# Side-chain changes in a minibinder against RseP

The target is RseP (regulator of sigma-E protease), an intramembrane protease of Enterobacteriaceae. The sequence used here may represent a single domain. Its binding site comprises the N-terminal loop, one face of a helix, and neighboring strands and loops.

Target sequence: GSGPQIEPVLENVQPNSAASKAGLQAGDRIVKVDGQPLTQWVTFVMLVRDNPGKSLALEIERQGSPLSLTLIPESKPGNGKAIGFVGIEPKVI

Starting design, a 63-residue minibinder: MRAETLKEVHKKMPNGELRKYTIYRVGDKILVDERRFLDGIRRYFGLVFDTLAEAEAFVRHRE

Computed backbone of the complex, before any changes:
């Protein structure tokens, strides 16, 4: 493909967001969500979108070390139903 | 995972804010990346849709 490479690595975390409140930081790699391995950013976005207000158990890698965090997406209006939102940007190569 | 760029949309909002939307195909999904240029700060919203038509409608109606 000719497009960019999107990594499950955070480039930025919006201040005062669900992601910031969960303790997520730039450089974190999302490794598992609710015990399930995660390799694609799109999968993570779908999990967030589909789970407004629900606790997601994250396992991340920060500076080479594992860390567990709890993420609770905010509820936002969507197309006919509420969707989850957390305030993050992926690393794009 | 490599994203395929399908289109870019530039919008000027009523308050003068500039926004750039980039629509990608990633696997069987459509990803919309929204960048806002408010006070020199960019903001991303990674949204995923099942179809291009849904993503385009979102961009058209985004406030």
């Amino acid at each position: 493909g000719s497009g960019p490479q999107i990594e499950p690595v955070l480039e930025n975390v919006q201040p005062n967001s669900a992601a910031s409140k969960a303790g997520l930081q730039a450089g974190d790699r999302i490794v598992k969500v609710d015990g399930q391995p995660l390799t694609q950013w799109v999968t993570f976005v779908m999990l967030v979108r589909d789970n407004p207000g629900k606790s997601l158990a994250l396992e991340i890698e920060r500076q080479g070390s594992p860390l567990s965090l709890t993420l609770i997406p905010e509820s936002k209006p969507g197309n006919g139903k509420a969707i989850g939102f957390v305030g993050i940007e992926p690393k794009v190569i | 995972m490599r994203a395929e760029t399908l289109k870019e949309v530039h919008k000027k909002m009523p308050n003068g804010e500039l926004r750039k939307y980039t629509i990608y195909r990633v696997g069987d999904k459509i990803l919309v990346d929204e960048r806002r240029f408010l006070d020199g700060i960019r903001r991303y919203f990674g949204l995923v849709f099942d179809t291009l038509a849904e993503a385009e409608a979102f961009v058209r109606h985004r406030e």

All structures and effects on binding were computed rather than measured, with each variant judged by a model's score for its interface.

## Step 1: Phe45 to Gly

Phe45, in the binder's fourth strand, was changed to Gly. It had no assignable contacts, because the starting design could not be placed reliably on the target.

The score was essentially unchanged, and the starting design was retained. The variant's placement was just as uncertain, so there were no contacts to interpret.

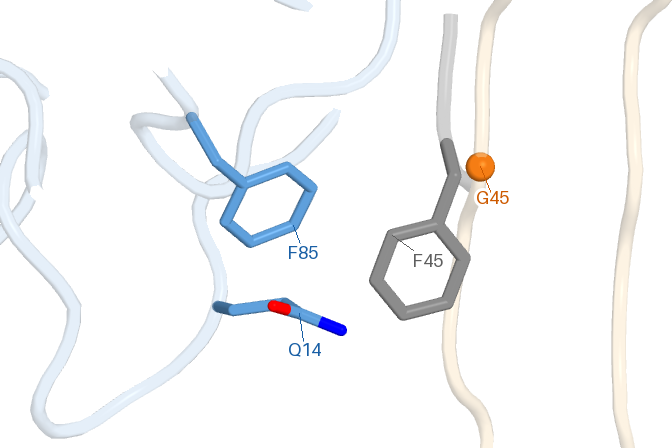
Phe45 to Gly, with the old side chain in gray, the new residue in orange, and target Gln14 and Phe85 in blue. Only one of the repeated predictions is pictured each time, with dashes for its possible hydrogen bonds; the description keeps to bonds found in a majority of the models.

## Step 2: Leu47 to Phe

Leu47, in the same strand and likewise without defined contacts, was replaced by Phe.

The modelled interface improved, and this became the best design so far. The binder now had a definable position, with Phe47 grazing Val45 of the target helix. A larger nonpolar side chain may have helped seat the strand, although so light a contact hardly explains the gain.

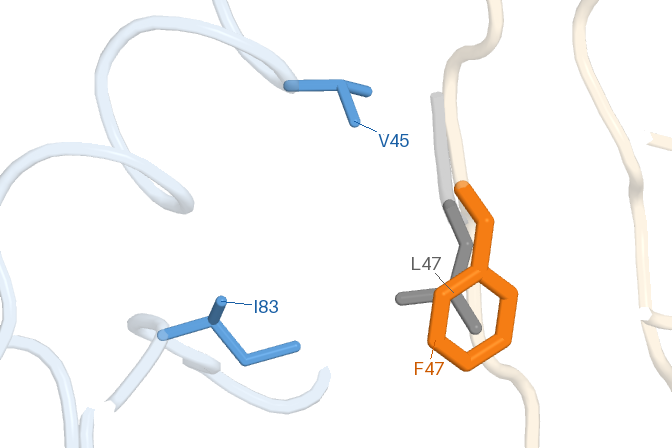
Leu47 to Phe, with target Val45 and Ile83.

## Step 3: Tyr24 to Ile and Tyr44 to His

Two binder tyrosines were changed together. Tyr24, in the second strand, had packed against target Pro4 and Ile6 and became Ile. Tyr44, in the fourth, had rested on target Ile88 and Glu89 and became His.

The variant was far inferior by the score and was dropped. It could no longer be docked with confidence. Both replacements offer less surface than tyrosine, which may have weakened packing on two parts of the site, but their effects could not be separated.

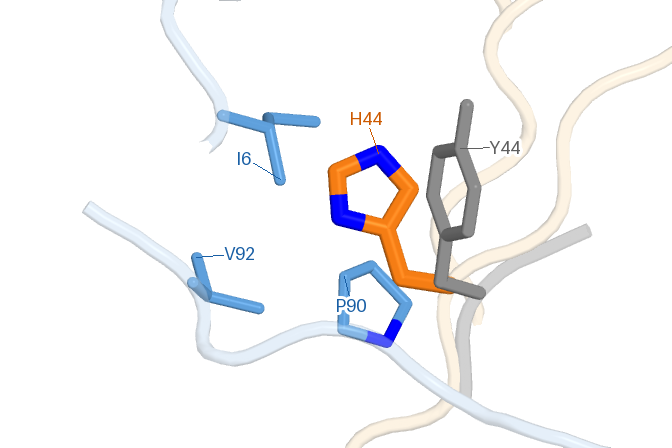
Tyr44 to His, with the old binder overlaid on the new pose, and target Ile6, Pro90 and Val92.

## Step 4: Arg2 to Leu and Tyr44 to Trp

Arg2, in the binder's N-terminal loop, lay against target Gly1, Ser2, Gly3 and Gln5 and was changed to Leu. Tyr44, the partner of target Ile88 and Glu89, became Trp.

The pair was predicted to destabilize the complex and was not kept. No reliable binding mode remained. The bulky indole may have fitted poorly where tyrosine sat, though the loop change could also have contributed.

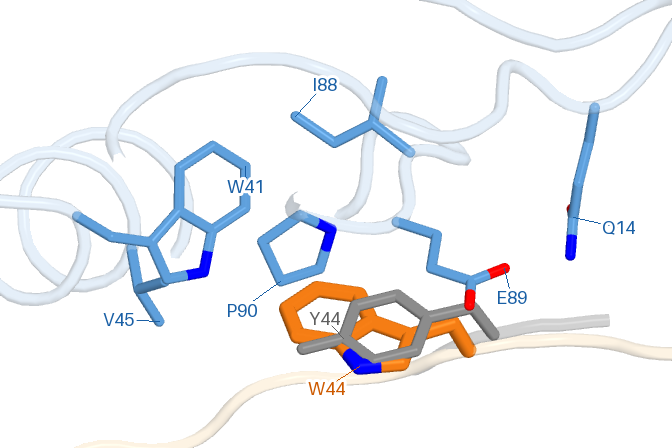
Tyr44 to Trp, with target residues including Gln14, Ile88 and Glu89.

## Step 5: Asp33 to Leu and Gly46 to Ser

Asp33, in the binder's third strand, had no persistent target contact and was changed to Leu. Gly46, in the fourth, only brushed target Val45 and was changed to Ser.

The modelled interface improved greatly, and both changes were carried forward. Leu33 packed against target Pro90, while Ser46 hydrogen-bonded to target Trp41 and rested on target Val45. Binder Lys29 also gained contact with target Val42, and binder Leu31 with target Ile6 and Trp41. Binder Arg42 lost its salt bridge to target Glu89, and binder Arg2 its packing on target Ser2.

Leucine probably suits a nonpolar proline ring better than a carboxylate, which is costly to remove from water. Serine can supply a hydrogen bond where space is tight. Either change, or both, may account for the gain.

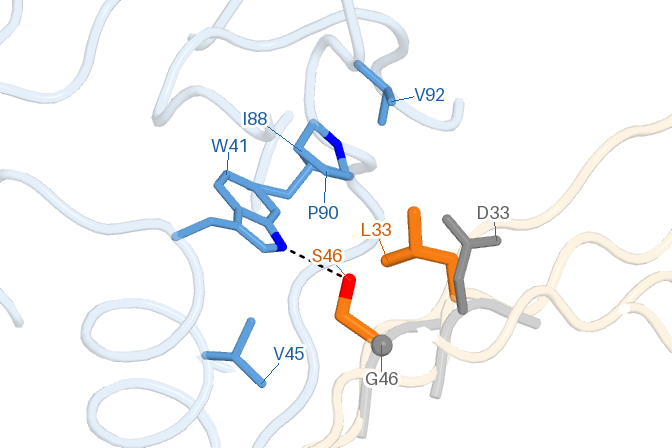
Gly46 to Ser and Asp33 to Leu, with target Trp41, Val45, Ile88, Pro90 and Val92.

## Step 6: Leu33 to Phe and Arg35 to Leu

Leu33, seated on target Pro90, was enlarged to Phe. Arg35, which formed a salt bridge from the same strand to target Glu89, became Leu.

By the score, this variant was far inferior, and it was set aside. Phe33 reached target Ile6, Trp41, Pro90 and Val92, but Leu35 found no lasting partner. Binder Arg42 took up a salt bridge with target Glu89, and binder Tyr44 lost contact with target Val13. Crowding by the ring or removal of the original charge pair may have outweighed the added packing.

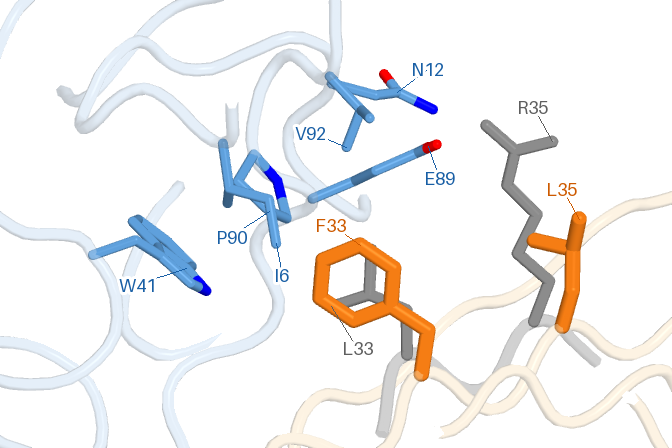
Leu33 to Phe and Arg35 to Leu, with target residues including Trp41, Glu89 and Pro90.

## Step 7: Leu33 to Phe and Arg35 to Tyr

Leu33, the partner of target Pro90, was again changed to Phe, while Arg35, the partner of target Glu89, became Tyr.

The modelled interface deteriorated sharply, and neither change was kept. Phe33 made the same contacts as before. Tyr35 packed against and hydrogen-bonded to target Glu89, which again paired with binder Arg42. However, binder Leu31 lost target Trp41, and binder Tyr44 lost target Val13 and Ile88. A neutral hydrogen bond may be a poor substitute for the Arg35 salt bridge, or Phe33 may have disturbed neighboring packing in both variants.

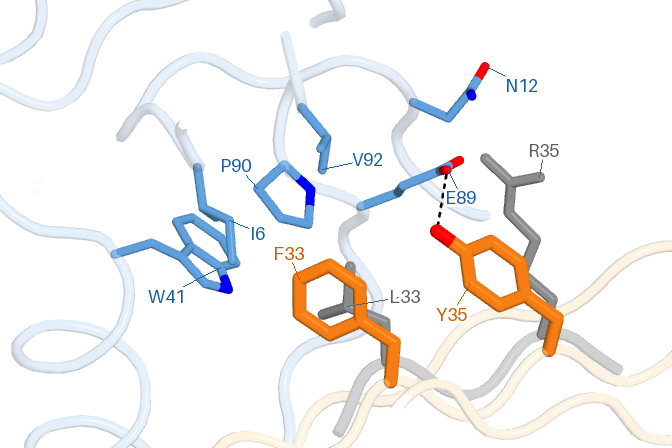
Leu33 to Phe and Arg35 to Tyr, with target residues including Trp41, Glu89 and Pro90.

## Step 8: Glu8 to Ile

Glu8, in the binder's first strand, made no consistent contact with the target and was replaced by Ile.

The two designs were comparable by the score, and Glu8 stayed. Ile8 did not engage the target either, which probably explains why removing a charge mattered so little.

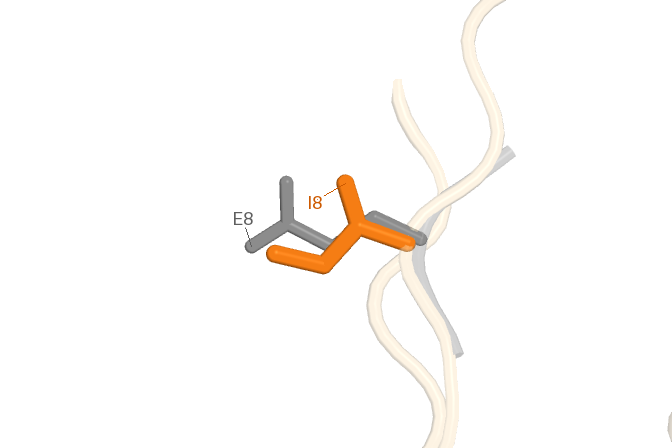
Glu8 to Ile, with no target residue near enough to be drawn.

## Step 9: Leu31 to Lys and Ser46 to Ala

Leu31, in the third strand, packed against target Ile6 and Trp41 and was changed to Lys. Ser46, which hydrogen-bonded to target Trp41 and touched target Val45, became Ala.

These changes were predicted to destabilize the complex severely and were discarded. The binder lost its defined position. Lysine put a charge at a hydrophobic contact and alanine removed a bonding hydroxyl, and either could have been responsible.

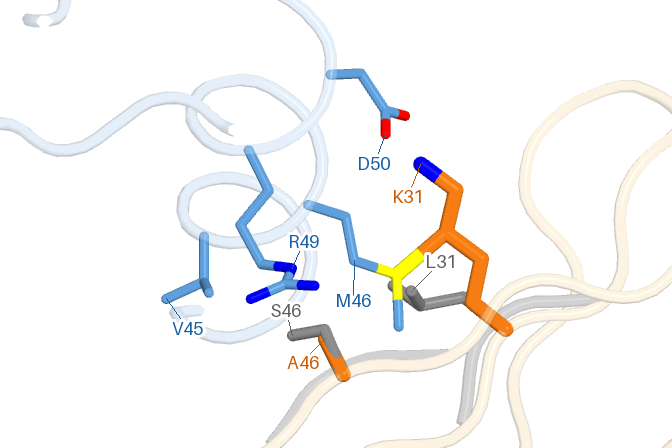
Ser46 to Ala and Leu31 to Lys, with the old binder overlaid on the new pose, and target Val45, Met46, Arg49 and Asp50.

## Step 10: Ala3 to Leu and Leu31 to Ile

Ala3, a loop residue that shared a backbone hydrogen bond with target Pro4 and touched target Ile6, became Leu. Leu31, lying against target Ile6 and Trp41, became Ile.

The result was far inferior by the score and was not retained. Again the model could not settle on a placement. Leucine may be too large where the two backbones meet, or the β-branched isoleucine may fit poorly despite being nonpolar.

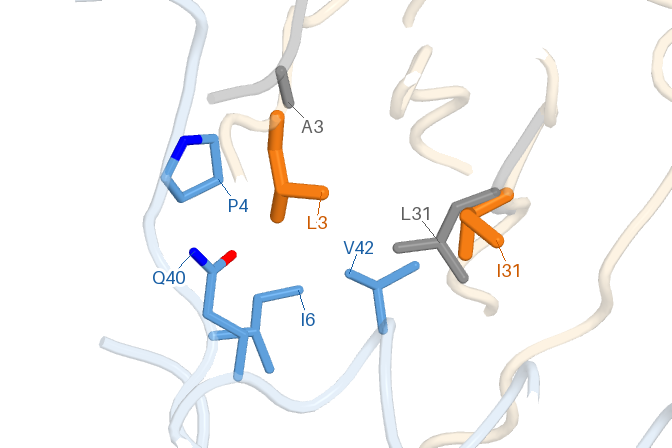
Ala3 to Leu and Leu31 to Ile, with the old binder overlaid on the new pose, and target Pro4, Ile6, Gln40 and Val42.

## Step 11: Phe45 to Gly

The change from step 1 was repeated on the best design so far, in which binder Phe45 packed against target Phe85.

This time it was predicted to stabilize the complex, and it was carried forward. Gly45 only skimmed target Phe85 and Ile88, but packing appeared elsewhere: binder Lys29 on target Met46, binder Arg35 on target Glu89, and binder Ser46 on target Trp41. Removing the ring probably let the sheet settle closer. In step 1 there may have been no established interface to benefit, which illustrates how a change can depend on its background.

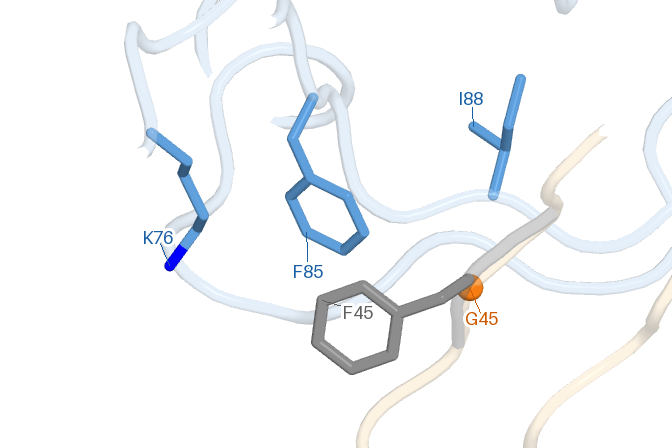
Phe45 to Gly, with target Lys76, Phe85 and Ile88.

## Step 12: Tyr24 to Ile

Tyr24, which covered target Pro4 and Ile6, was now changed to Ile on its own.

The modelled interface deteriorated, so the tyrosine was kept. Ile24 made only marginal contact with target Ile6, and binder Met1 lost its backbone hydrogen bond to that residue. The aromatic ring appears to reach across the target's N-terminal loop in a way that the shorter side chain cannot.

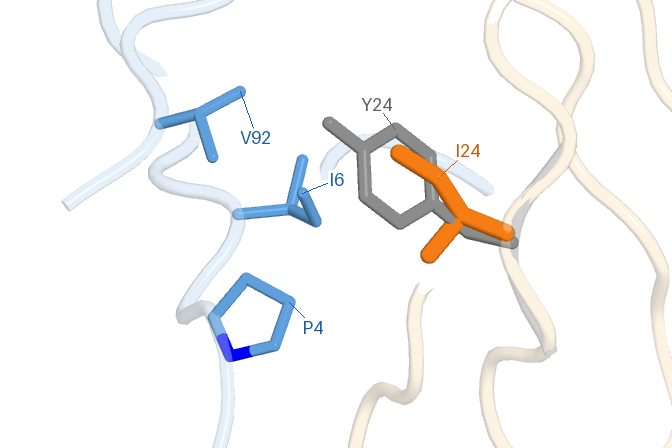
Tyr24 to Ile, with target Pro4, Ile6 and Val92.

## Step 13: Leu33 to Met and Arg43 to Leu

Leu33, on target Pro90, was changed to Met. Arg43, in the fourth strand, lay against target Gln14 and was changed to Leu.

The variant was inferior by the score and was dropped. Met33 touched target Glu89, Pro90 and Val92, and Leu43 still met target Gln14. Yet binder Arg35 stopped packing on target Glu89, and hydrogen bonds were lost from binder Ser46 to the backbone of target Ile88 and from the backbone of binder Val48 to target Arg49. As with Phe, wider contact at position 33 may have shifted the sheet, although the effect of Leu43 was not isolated.

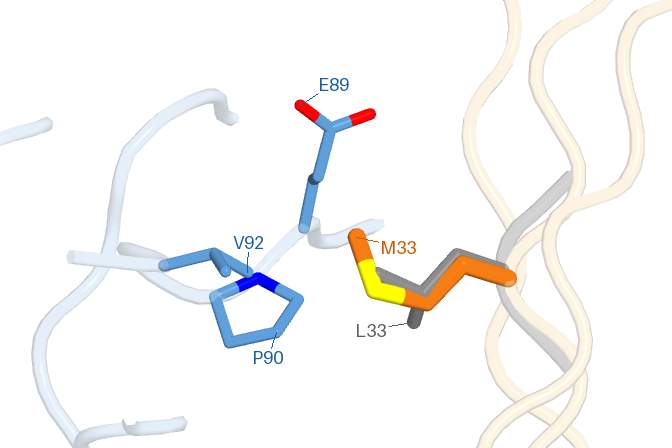
Leu33 to Met, with target Glu89, Pro90 and Val92.

## Step 14: Ala3 to Ser and Tyr44 to Ala

Ala3, in contact with target Pro4 and Ile6, became Ser, and Tyr44 became Ala. The tyrosine had spanned target Asn12, Val13, Gln14, Ile88 and Glu89, with its backbone hydrogen-bonded to Gln14.

The model predicted a destabilized complex, and both changes were discarded. Ser3 preserved the alanine's contacts and added a hydrogen bond to the backbone of target Pro4. Ala44 kept its backbone bond but packed only on target Ile88 and Glu89. Loss of the ring's broad contact is the likelier cause, though a cost from Ser3 cannot be excluded.

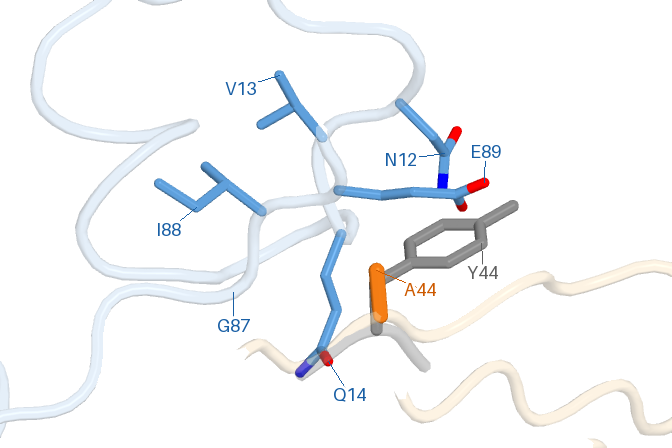
Tyr44 to Ala, with target Asn12, Val13, Gln14, Gly87, Ile88 and Glu89.

## Step 15: Arg2 to Gln and Gly45 to Leu

Arg2, hydrogen-bonded to target Ser2, was changed to Gln. Gly45, in faint contact with target Phe85 and Ile88, was changed to Leu.

The modelled interface deteriorated, leaving the best design so far in place. Gln2 bonded to the backbone of target Ser2 and Gly3, and its loop neighbors gained contacts with target Pro4 and Glu7. Leu45 packed on target Phe85, but binder Lys29 lost target Met46, and binder Ser46 lost its packing on target Trp41 and its bond to target Ile88. This partly reversed step 11, suggesting that bulk at position 45 holds the sheet away.

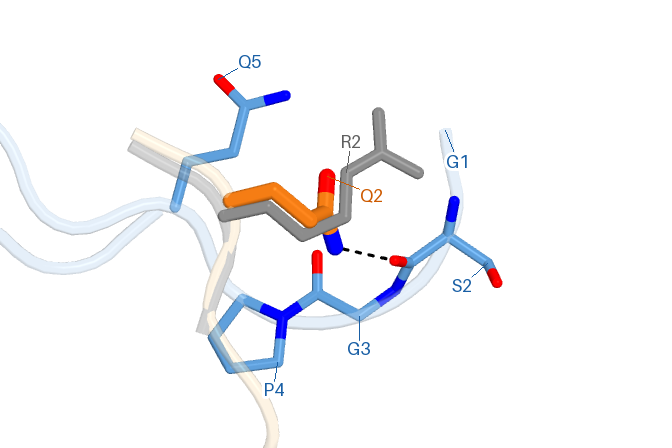
Arg2 to Gln, with target Gly1 through Gln5.

## Step 16: Met1 to Leu and Leu33 to Ile

Met1, which touched target Gln40 and shared a backbone hydrogen bond with target Ile6, became Leu. Leu33, on target Pro90, became Ile.

Predicted stability hardly moved, and the changes were not adopted. Both packing contacts survived, though the backbone bond did not. Binder Arg2 gained a bond to the backbone of target Gly3, and binder Leu31 reached target Val42. Nonpolar residues of similar size seem to be tolerated at these two positions.

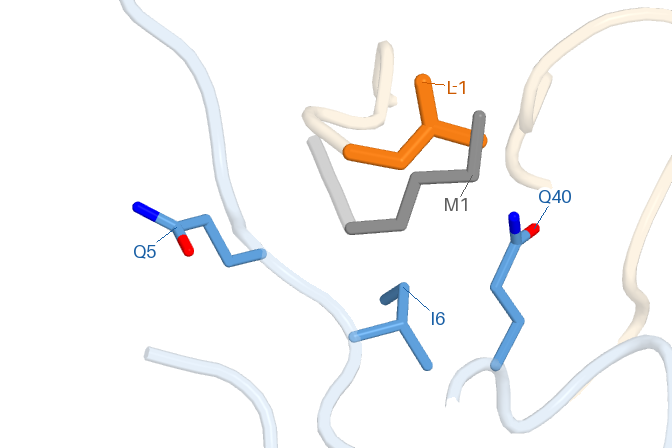
Met1 to Leu, with target Gln5, Ile6 and Gln40.

## Step 17: Arg2 to Met

Arg2, the hydrogen-bonding partner of target Ser2, was replaced by Met.

The variant was about equivalent by the score and was not kept. Met2 lay along target Gly1, Ser2, Gly3 and Gln5, and binder Ala3 gained packing on target Pro4. These contacts may have offset the lost bond, or that bond may have contributed little.

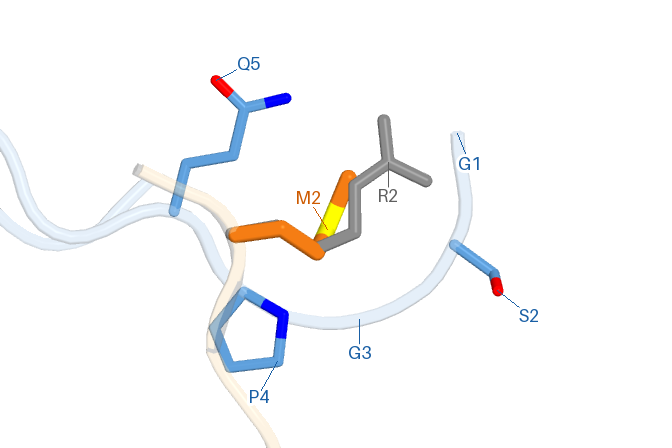
Arg2 to Met, with target Gly1 through Gln5.

## Step 18: Arg2 to Gln

Arg2, bonded to target Ser2, was changed to Gln without any accompanying change.

The modelled interface neither improved nor deteriorated appreciably, and Arg2 remained. Gln2 packed on target Ser2 and hydrogen-bonded to target Gln5 and the backbone of target Ser2 and Gly3. Binder Ala3 again packed on target Pro4. Because this change was neutral alone, the deterioration in step 15 most likely came from Leu45.

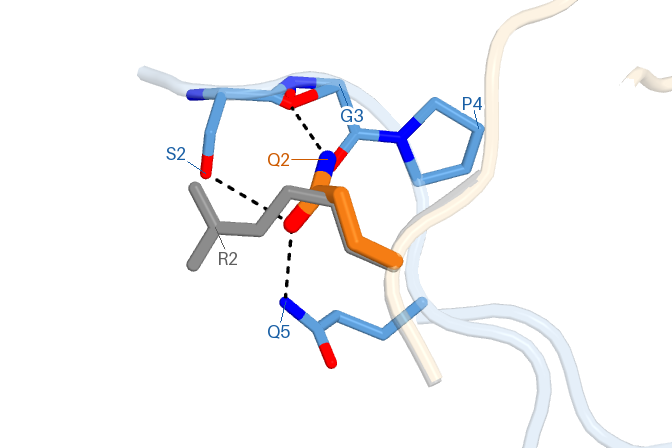
Arg2 to Gln, with target Ser2, Gly3, Pro4 and Gln5.

## The final design: Asp33 to Leu, Phe45 to Gly, Gly46 to Ser and Leu47 to Phe

The best design overall was that of step 11. It was far superior to the start by the score, and its interface was predicted with confidence.

Final sequence: MRAETLKEVHKKMPNGELRKYTIYRVGDKILVLERRFLDGIRRYGSFVFDTLAEAEAFVRHRE

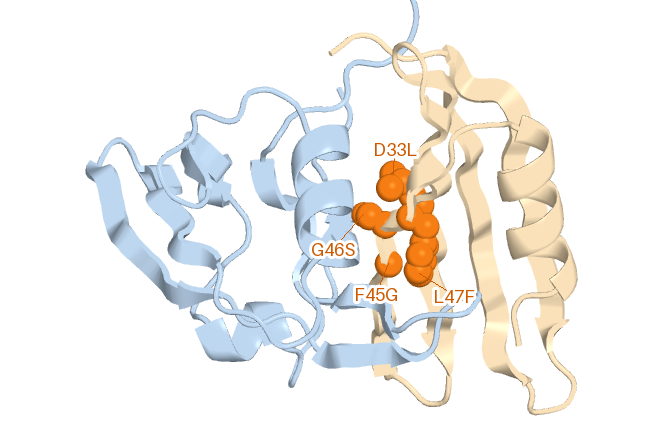
The final complex, with the target in pale blue, the binder in pale orange, and side chains that differ from the start as orange spheres.

## What the target wants from a binder

The predictions favor a sheet that lies close to the target and presents nonpolar side chains of well-matched size. Binder Leu31 covers target Ile6 and Trp41, and Leu or Ile at position 33 meets target Pro90. Phe is preferred to Leu at position 47, where it rests on target Phe85 in the final model. Binder Val26, Lys29 and Val48 line the target helix, although they were never varied.

Tyrosine is favored at binder position 24, over target Pro4 and Ile6, and at position 44, across the target segments around Val13 and Ile88. Small residues are favored next to it: Gly45 appears to permit a close approach, and Ser46 hydrogen-bonds to target Trp41 and the backbone of target Ile88. Binder Arg35 complements the charge of target Glu89. Binder positions 1, 2 and 8 allow some latitude.

The predictions argue most directly against bulk at binder position 45 and against shortening Tyr24 to Ile. On the weaker evidence of paired changes, they also disfavor Phe or Met at position 33, Leu at position 3, and replacement of Leu31, Arg35, Tyr44 or Ser46. Extra contacts at one position were often accompanied by losses elsewhere, so each side chain is best judged by its predicted effect on the whole interface.